Scientist: The target is a DUF4298 domain-containing protein from Moraxella: MQQKISHYQALYREWLALQADNDKLMANLHRQNAITDELSAFYFNHHGQSDWQRYYEALENGADVDLTTDGEYSVMSQDTLWDMFCDERAFYERLSKFAQNRLHDLNNK

The starting antibody Fv, numbered sequentially along each chain, is: VH: EVQLVESGGGVVQPGGSLRLSCVASGFTFKYFAMNWVRQAPGKGLEWVAFVKAKDNKKYYAESVRGRFTISRDDSKNTVFLQMDSLRPEDTAIYYCAKESPVVGEYGPVRYLKHWGQGTLVTVSS VL: QSALTQPASVSGSPGQSITISCTGTSSDVGLLDGVSWYRQHPGEAPKAIIFDVTKRPSGISNRFSGSKFGNTASLTISGLQAEDEADYYCAAITEDRKTLFGGGTKVTVL

A model of the two together, with the target as the first chain:
Amino acid sequence: MQQKISHYQALYREWLALQADNDKLMANLHRQNAITDELSAFYFNHHGQSDWQRYYEALENGADVDLTTDGEYSVMSQDTLWDMFCDERAFYERLSKFAQNRLHDLNNK
Amino acid sequence: EVQLVESGGGVVQPGGSLRLSCVASGFTFKYFAMNWVRQAPGKGLEWVAFVKAKDNKKYYAESVRGRFTISRDDSKNTVFLQMDSLRPEDTAIYYCAKESPVVGEYGPVRYLKHWGQGTLVTVSS
Amino acid sequence: QSALTQPASVSGSPGQSITISCTGTSSDVGLLDGVSWYRQHPGEAPKAIIFDVTKRPSGISNRFSGSKFGNTASLTISGLQAEDEADYYCAAITEDRKTLFGGGTKVTVL
Repeated sequence: MQQKISHYQALYREWLALQADNDKLMANLHRQNAITDELSAFYFNHHGQSDWQRYYEALENGADVDLTTDGEYSVMSQDTLWDMFCDERAFYERLSKFAQNRLHDLNNK
Repeated sequence: EVQLVESGGGVVQPGGSLRLSCVASGFTFKYFAMNWVRQAPGKGLEWVAFVKAKDNKKYYAESVRGRFTISRDDSKNTVFLQMDSLRPEDTAIYYCAKESPVVGEYGPVRYLKHWGQGTLVTVSS
Repeated sequence: QSALTQPASVSGSPGQSITISCTGTSSDVGLLDGVSWYRQHPGEAPKAIIFDVTKRPSGISNRFSGSKFGNTASLTISGLQAEDEADYYCAAITEDRKTLFGGGTKVTVL
């Protein structure tokens, strides 16, 4: 009796600790969404050519600008921002499927 | 002005190796994807290989996968095509081509905006 | 092998309009949504004349126009001139990021 109760108590304690990490994840996702929205406004046009496209054509014409980074890919490199938008969509598609599968399991209890 | 100059073509025996170079000028080379496209005598265009600017990911036509290697040296504004295990059907003019994306409503639309003059590779006994 | 089908040849008289078709045969919906077209004169490198279905690079005559309907893209050359005699290729990017060329169309000006 005591040994089983101690086991289930330890499992619940771990569940609570993991839940705190999940709250931080949700805050991070909200911040990433805000960042993506700002980068999307830079990359995609709304009234003709986007700023990204204009700057990229300047690079094609030999413009000399400092694009030094801290190790990450340059936002002005071909596909950096597009790959990020695709990765974000893929992440949310996986997250949505994970959530739907879990809710399905819970609803069958 | 964008210029692309291929070199390294020549005559080689079946099973041999050859390394093509394409030297670029007039643009900020390292931020643009580069392609190789070939054309056999009297035939149409065949895309061969592509290297991304961002992360140097490489893509190959199935006809050359495992035998050809595309690479780039951004410090020399040069893209390379290492061709190993050459076959007679690899005989072609090899063009270097610079890709240019245009941002569309649903993502980038890409095309081969600038082309070099080509370099001839002949694979024969 | 090319998955983009073009007629082997098309001919017209000076001043006429001609149309070159480019038809996808794969199950890839939207393969031609970003189609580009290239002209090649004998002994020369290809030159882009249309991108993104309808758009012309700088310096390309407005006699060249592009369109798409369903799984078929079209290049139209109006006011046909002797210098339009060349080979013409359509191109598309597949889902796995590879470029696919059509088999090419020889245009003859009669």

Everything said here about structures and binding comes from computed predictions, not measurements.

Characterise the effect of heavy Y106L on binding.

Colleague: Neutral: predicted binding is unaltered. In CDR-H3, the tyrosine only grazes target W82, and leucine grazes F44 and W82. Neither makes much contact, so the starting design remains the current lead.

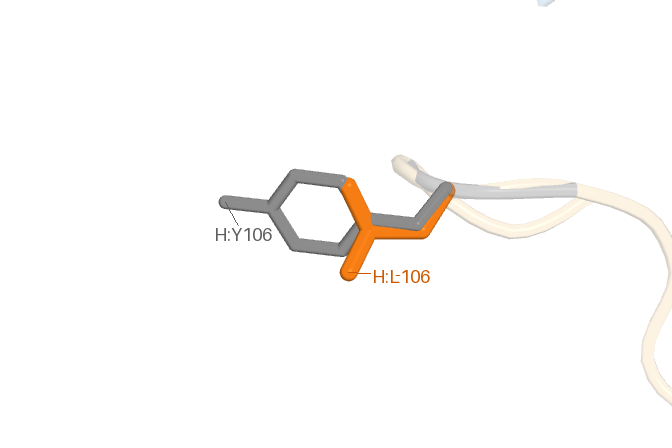
Heavy Y106L, with the old side chain gray and the new one orange; target residues, blue in the close-ups, are too distant to appear here. Only one of the repeated predictions is pictured each time, with dashes for its possible hydrogen bonds; the text goes by what most predictions agree on, which may be fewer bonds.

Scientist: Would heavy P101L make the binder better?

Colleague: Probably, yes, and this design becomes the current lead. Leucine keeps this CDR-H3 position's contacts with target Q53, Y56 and Q78, and also reaches W52, plausibly filling the aromatic patch better. Unlike proline, it has a backbone NH, and a backbone hydrogen bond to target Y56 appears as heavy Y31 loses its own. Heavy H114 also meets target E60.

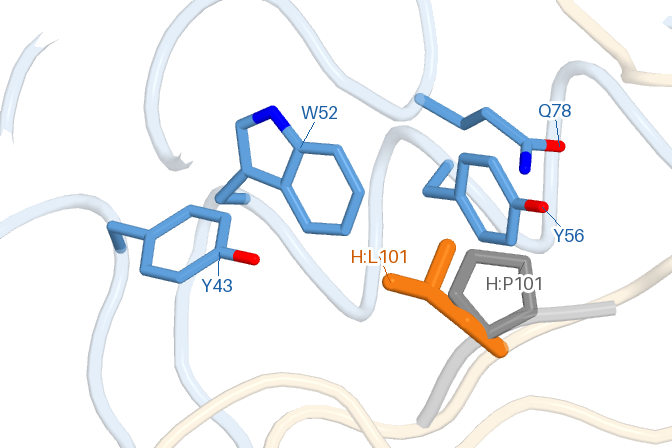
Heavy P101L with target Y43, W52, Y56 and Q78.

Scientist: If the binder carried heavy V102P, would its binding get stronger?

Colleague: No, it is predicted to weaken sharply. Both residues merely brush target Q53, but neighbouring heavy L101 loses its backbone hydrogen bond to Q53, and heavy T28 and H114 lose packing. Proline's ring may force the loop into a less suitable shape.

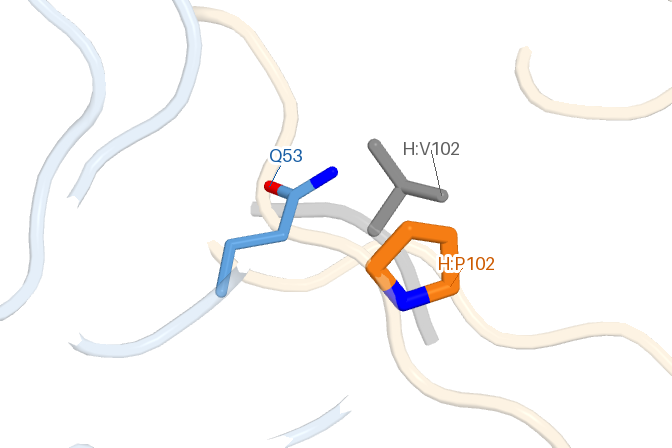
Heavy V102P with target Q53.

Scientist: What is the effect of heavy F32Y+P108A?

Colleague: Unfavourable: predicted binding suffers. In CDR-H1, F32 rests against target Y56, L59 and E60. Tyrosine adds hydrogen bonds to the backbone of Y56 and E60 but loses L59, as does heavy T28. Alanine in CDR-H3 still touches target W82. The hydroxyl may displace CDR-H1, though either swap could be responsible.

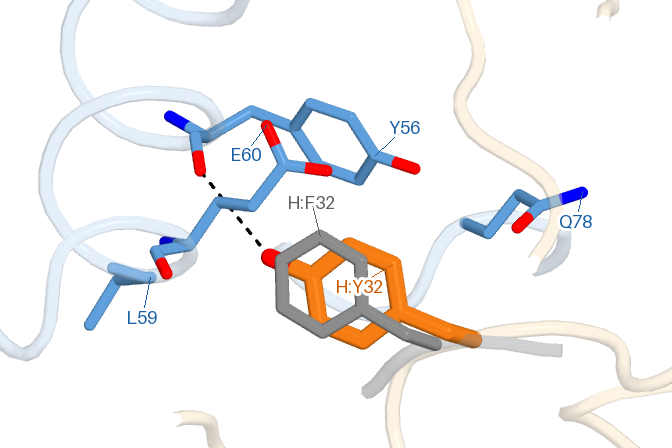
Heavy F32Y with target Y56, L59, E60 and Q78.

Scientist: Would light D96S improve the binder?

Colleague: Probably not; it looks unchanged. Neither aspartate nor serine at this CDR-L3 position makes a lasting contact with the target.

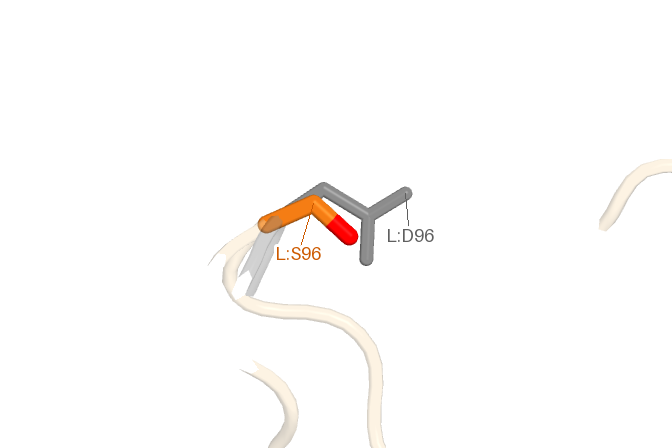
Light D96S, with no target residue near enough to draw.

Scientist: With light K98E, would binding get stronger?

Colleague: No, predicted binding stays about the same. This CDR-L3 residue has no stable target contact before or after, which may be why reversing its charge matters so little.

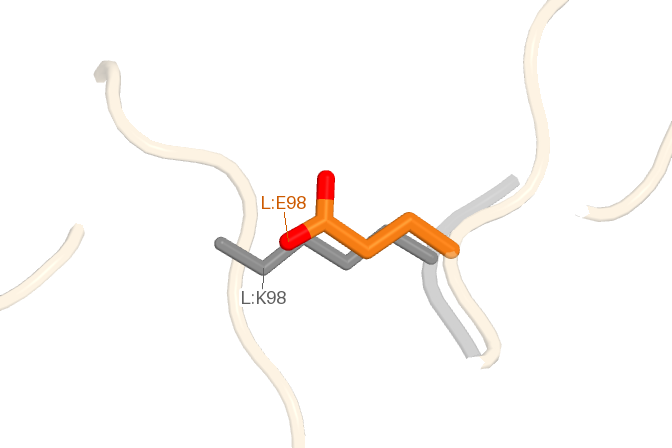
Light K98E, with no target residue within drawing range.

Scientist: Characterise the effect of heavy F32I+E99S.

Colleague: Strongly unfavourable: predicted binding suffers badly. Isoleucine keeps target Y56 but loses L59 and E60. In CDR-H3, the glutamate's side-chain hydrogen bond to target Q78 gives way to one from serine's backbone. Heavy K113 and H114 also stop packing against target E60. Reduced coverage of that helix is a plausible cause, but the two swaps share the result.

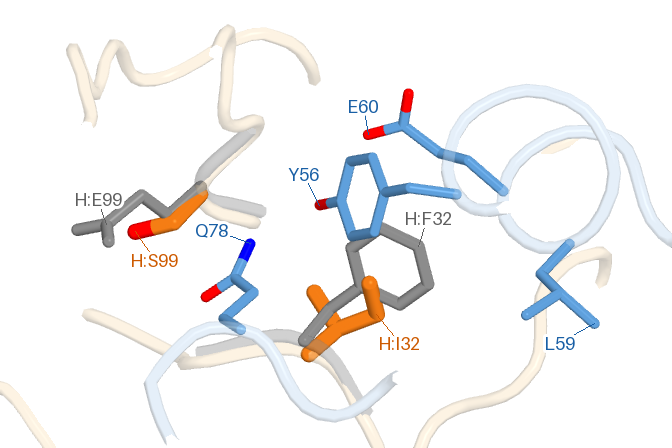
Heavy F32I+E99S with target Y56, L59, E60 and Q78.

Scientist: Would heavy D55E make a better binder?

Colleague: Probably not; it looks much the same. In CDR-H2, aspartate lies against target Y73, close to the like charge of D83. Glutamate avoids that pairing and adds a backbone hydrogen bond to Y73, but heavy K54 loses its bond to target S77. These changes may cancel.

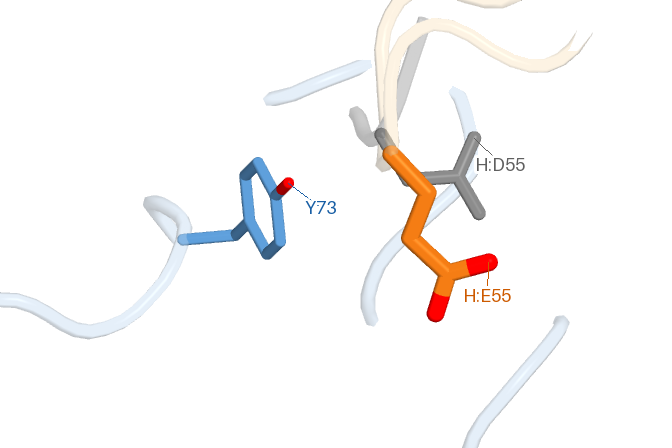
Heavy D55E with target Y73.

Scientist: If it carried heavy E99L+G104Y, would it bind more strongly?

Colleague: No, it is expected to weaken instead. Leucine cannot hydrogen-bond through its side chain, so only its backbone bonds to target Q78. Further along CDR-H3, glycine skims target F44, and tyrosine only skims F44 and N45. Heavy Y31, K54 and K113 each lose some packing. Either the lost polar group or the added bulk could be the cause.

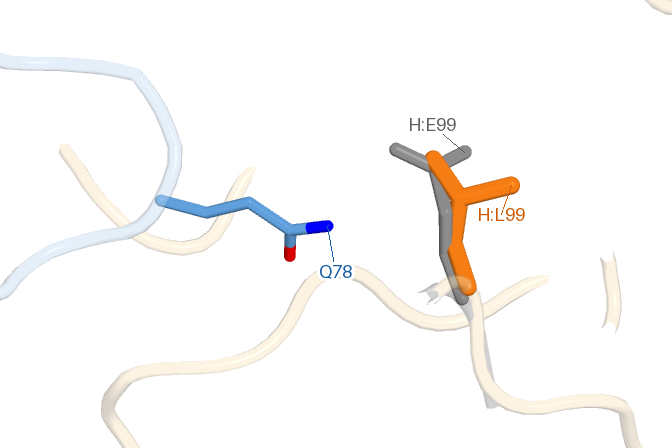
Heavy E99L with target Q78.

Scientist: How does heavy K54E affect binding?

Colleague: It is neutral in the predictions. This CDR-H2 lysine contacts target Y73, S77 and T80 and forms a salt bridge with D83. Glutamate gives up T80 and D83, keeps Y73, and hydrogen-bonds to S77 and the S74 backbone. The salt bridge seems replaceable.

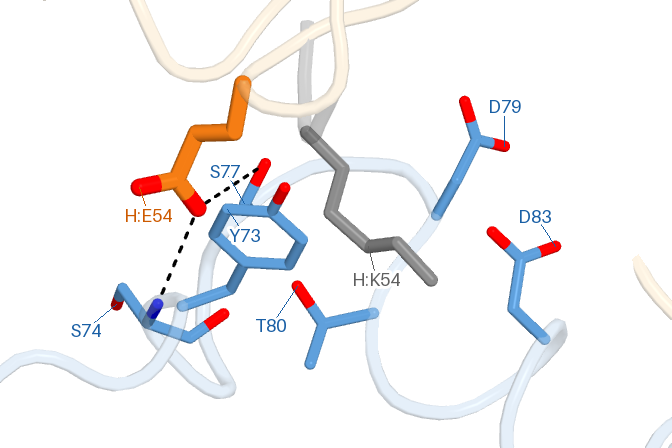
Heavy K54E with target Y73, S74, S77, D79, T80 and D83.

Scientist: Would heavy F32P be an improvement?

Colleague: Probably not; it looks worse. Proline makes only glancing contact with target Y56, E60 and Q78, giving up phenylalanine's packing. Heavy T28 shifts from target L59 to E60, and heavy F27 loses E60. This single swap suggests that the phenyl ring helps seat CDR-H1.

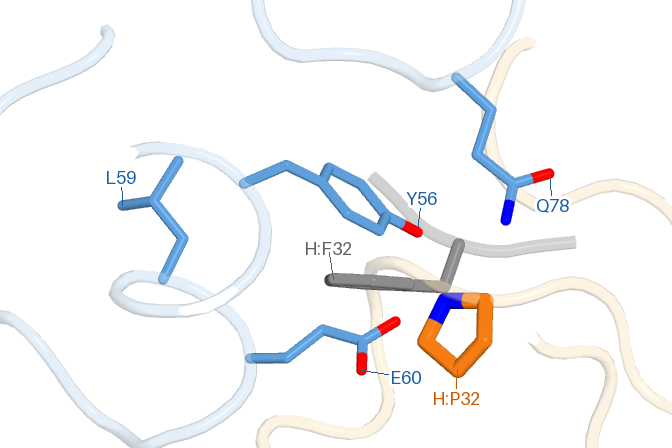
Heavy F32P with target Y56, L59, E60 and Q78.

Scientist: Would binding strengthen with heavy Y31R+R110S?

Colleague: No, the prediction is that it weakens. In CDR-H1, arginine keeps tyrosine's contacts with target L67, M76, S77 and Q78, trades S74 for L59, and hydrogen-bonds to S77. In CDR-H3, serine loses the salt bridge to target D79. That loss could explain the result, as could placing a charge among greasy side chains.

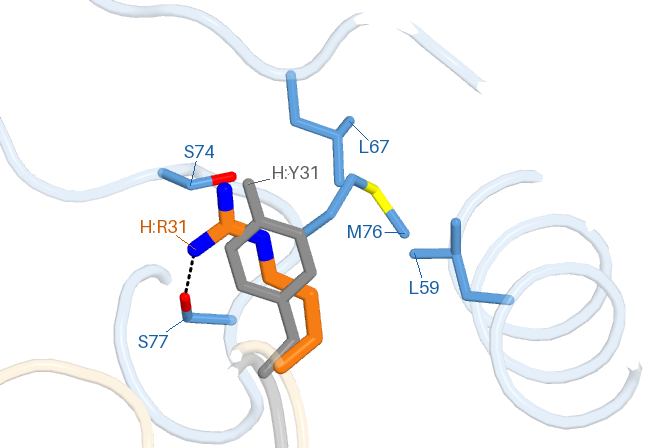
Heavy Y31R with target L59, L67, S74, M76 and S77.

Scientist: Characterise the effect of heavy A33G+K54G.

Colleague: Favourable: predicted binding improves, making this design the current lead. In CDR-H1, glycine retains alanine's backbone hydrogen bond to target Q78. G54 gives up lysine's packing, hydrogen bond and salt bridge, and hardly reaches target Y73 and S77. Heavy E99 now sits near the like charge of target D79. The contacts don't explain the gain. Glycine may let the loops settle, but neither swap can be credited alone.

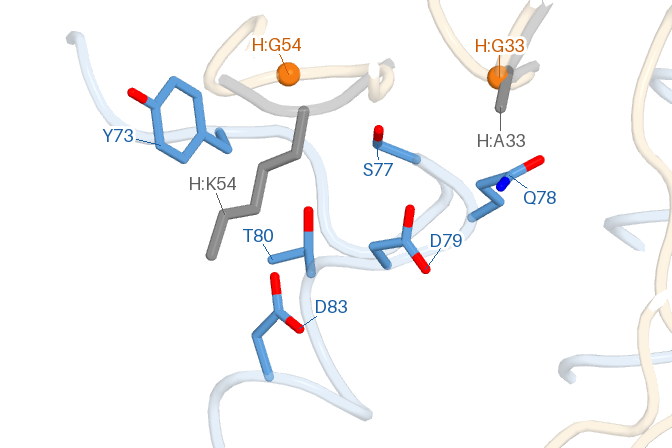
Heavy A33G+K54G with target Y73, S77, Q78, D79, T80 and D83.

Scientist: Would heavy G26E+D55M make the binder better?

Colleague: Probably not; it looks unchanged. In CDR-H1, glutamate loses glycine's backbone hydrogen bond with target G62 and only brushes E60, N61 and G62. Methionine keeps target Y73 while removing the charge beside D83. As with heavy D55E, relieving that repulsion brings no evident net gain, though the other swap could mask one.

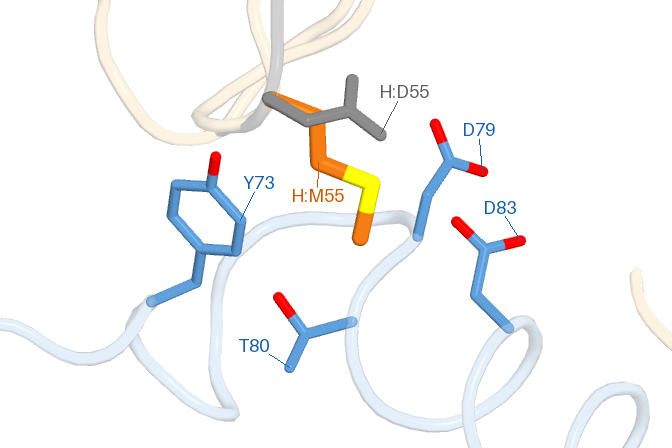
Heavy D55M with target Y73, D79, T80 and D83.

Scientist: If the binder carried heavy E99D, would binding get stronger?

Colleague: No, it is modelled as weaker. Aspartate still hydrogen-bonds to target Q78 and is no longer close to D79, so the contacts offer no clear reason. Perhaps glutamate's reach gives better geometry, which would also fit the serine and leucine designs.

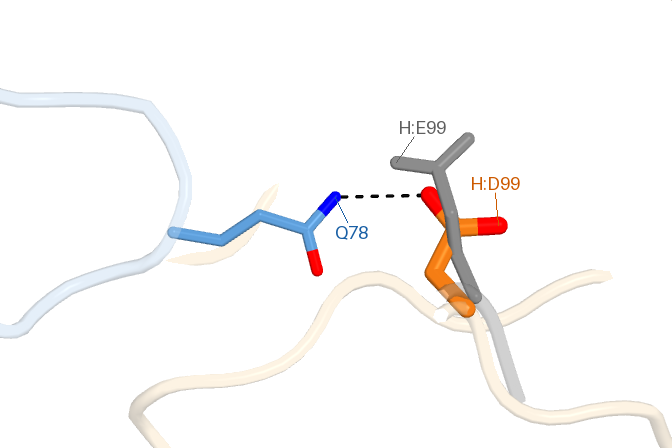
Heavy E99D with target Q78.

Scientist: What is the effect of heavy Y31I?

Colleague: Favourable: predicted binding improves, and this becomes the current lead. Isoleucine keeps the packing against target L59, M76 and S77 and the backbone hydrogen bond with Q78. It gives up L67 and S74 but gains Y56, while heavy K30 takes over L67. A compact hydrophobic side chain seems to fit this patch better.

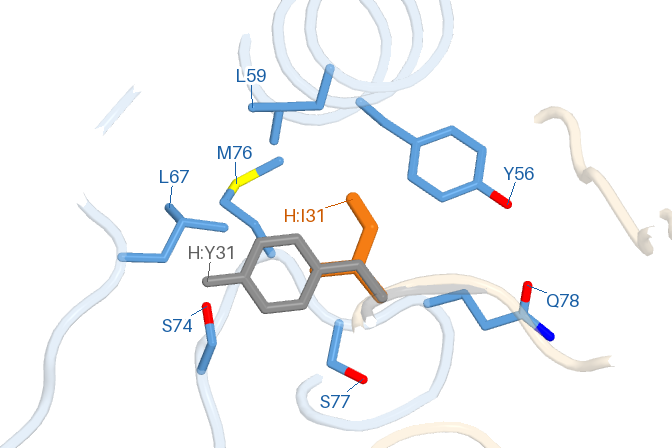
Heavy Y31I with target Y56, L59, L67, S74, M76, S77 and Q78.

Scientist: Which design is best overall?

Colleague: The one carrying heavy Y31I+A33G+K54G+P101L. It is predicted to bind far better than the start, with a confidently modelled interface. Its sequence is: VH: EVQLVESGGGVVQPGGSLRLSCVASGFTFKIFGMNWVRQAPGKGLEWVAFVKAGDNKKYYAESVRGRFTISRDDSKNTVFLQMDSLRPEDTAIYYCAKESLVVGEYGPVRYLKHWGQGTLVTVSS VL: QSALTQPASVSGSPGQSITISCTGTSSDVGLLDGVSWYRQHPGEAPKAIIFDVTKRPSGISNRFSGSKFGNTASLTISGLQAEDEADYYCAAITEDRKTLFGGGTKVTVL

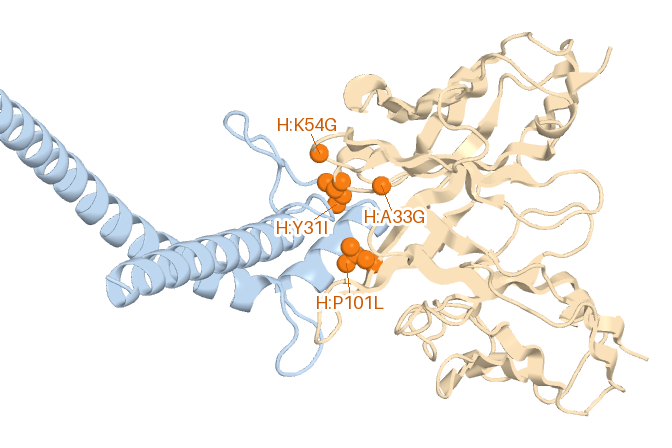
The final complex, with the target pale blue, the binder pale orange and side chains that differ from the start as orange spheres.

Scientist: So what does this target want from a binder?

Colleague: The predictions favour hydrophobic side chains from the heavy chain: isoleucine at 31 against target Y56, L59 and M76, phenylalanine at 32 against Y56 and E60, and leucine at 101 against W52 and Y56. Heavy V103 covers target Y43, F44 and W52, though it is never varied. Target Q78 bonds to the backbone at heavy 31 and 33 and to the side chain at heavy 99, where glutamate does best. Glycines at heavy 33 and 54 are favoured as a pair.

Positive residues meet the target's acids: heavy K98 and K113 at E60, heavy R110 and light R97 at D79, and heavy K52 at D83. None is tested alone, and the salt bridge from heavy K54 appears dispensable.

The swaps at heavy 55 and 106 and light 96 and 98 offer little. The predictions argue against proline at heavy 102, against replacing heavy F32 or E99, and against combining heavy Y31R with R110S.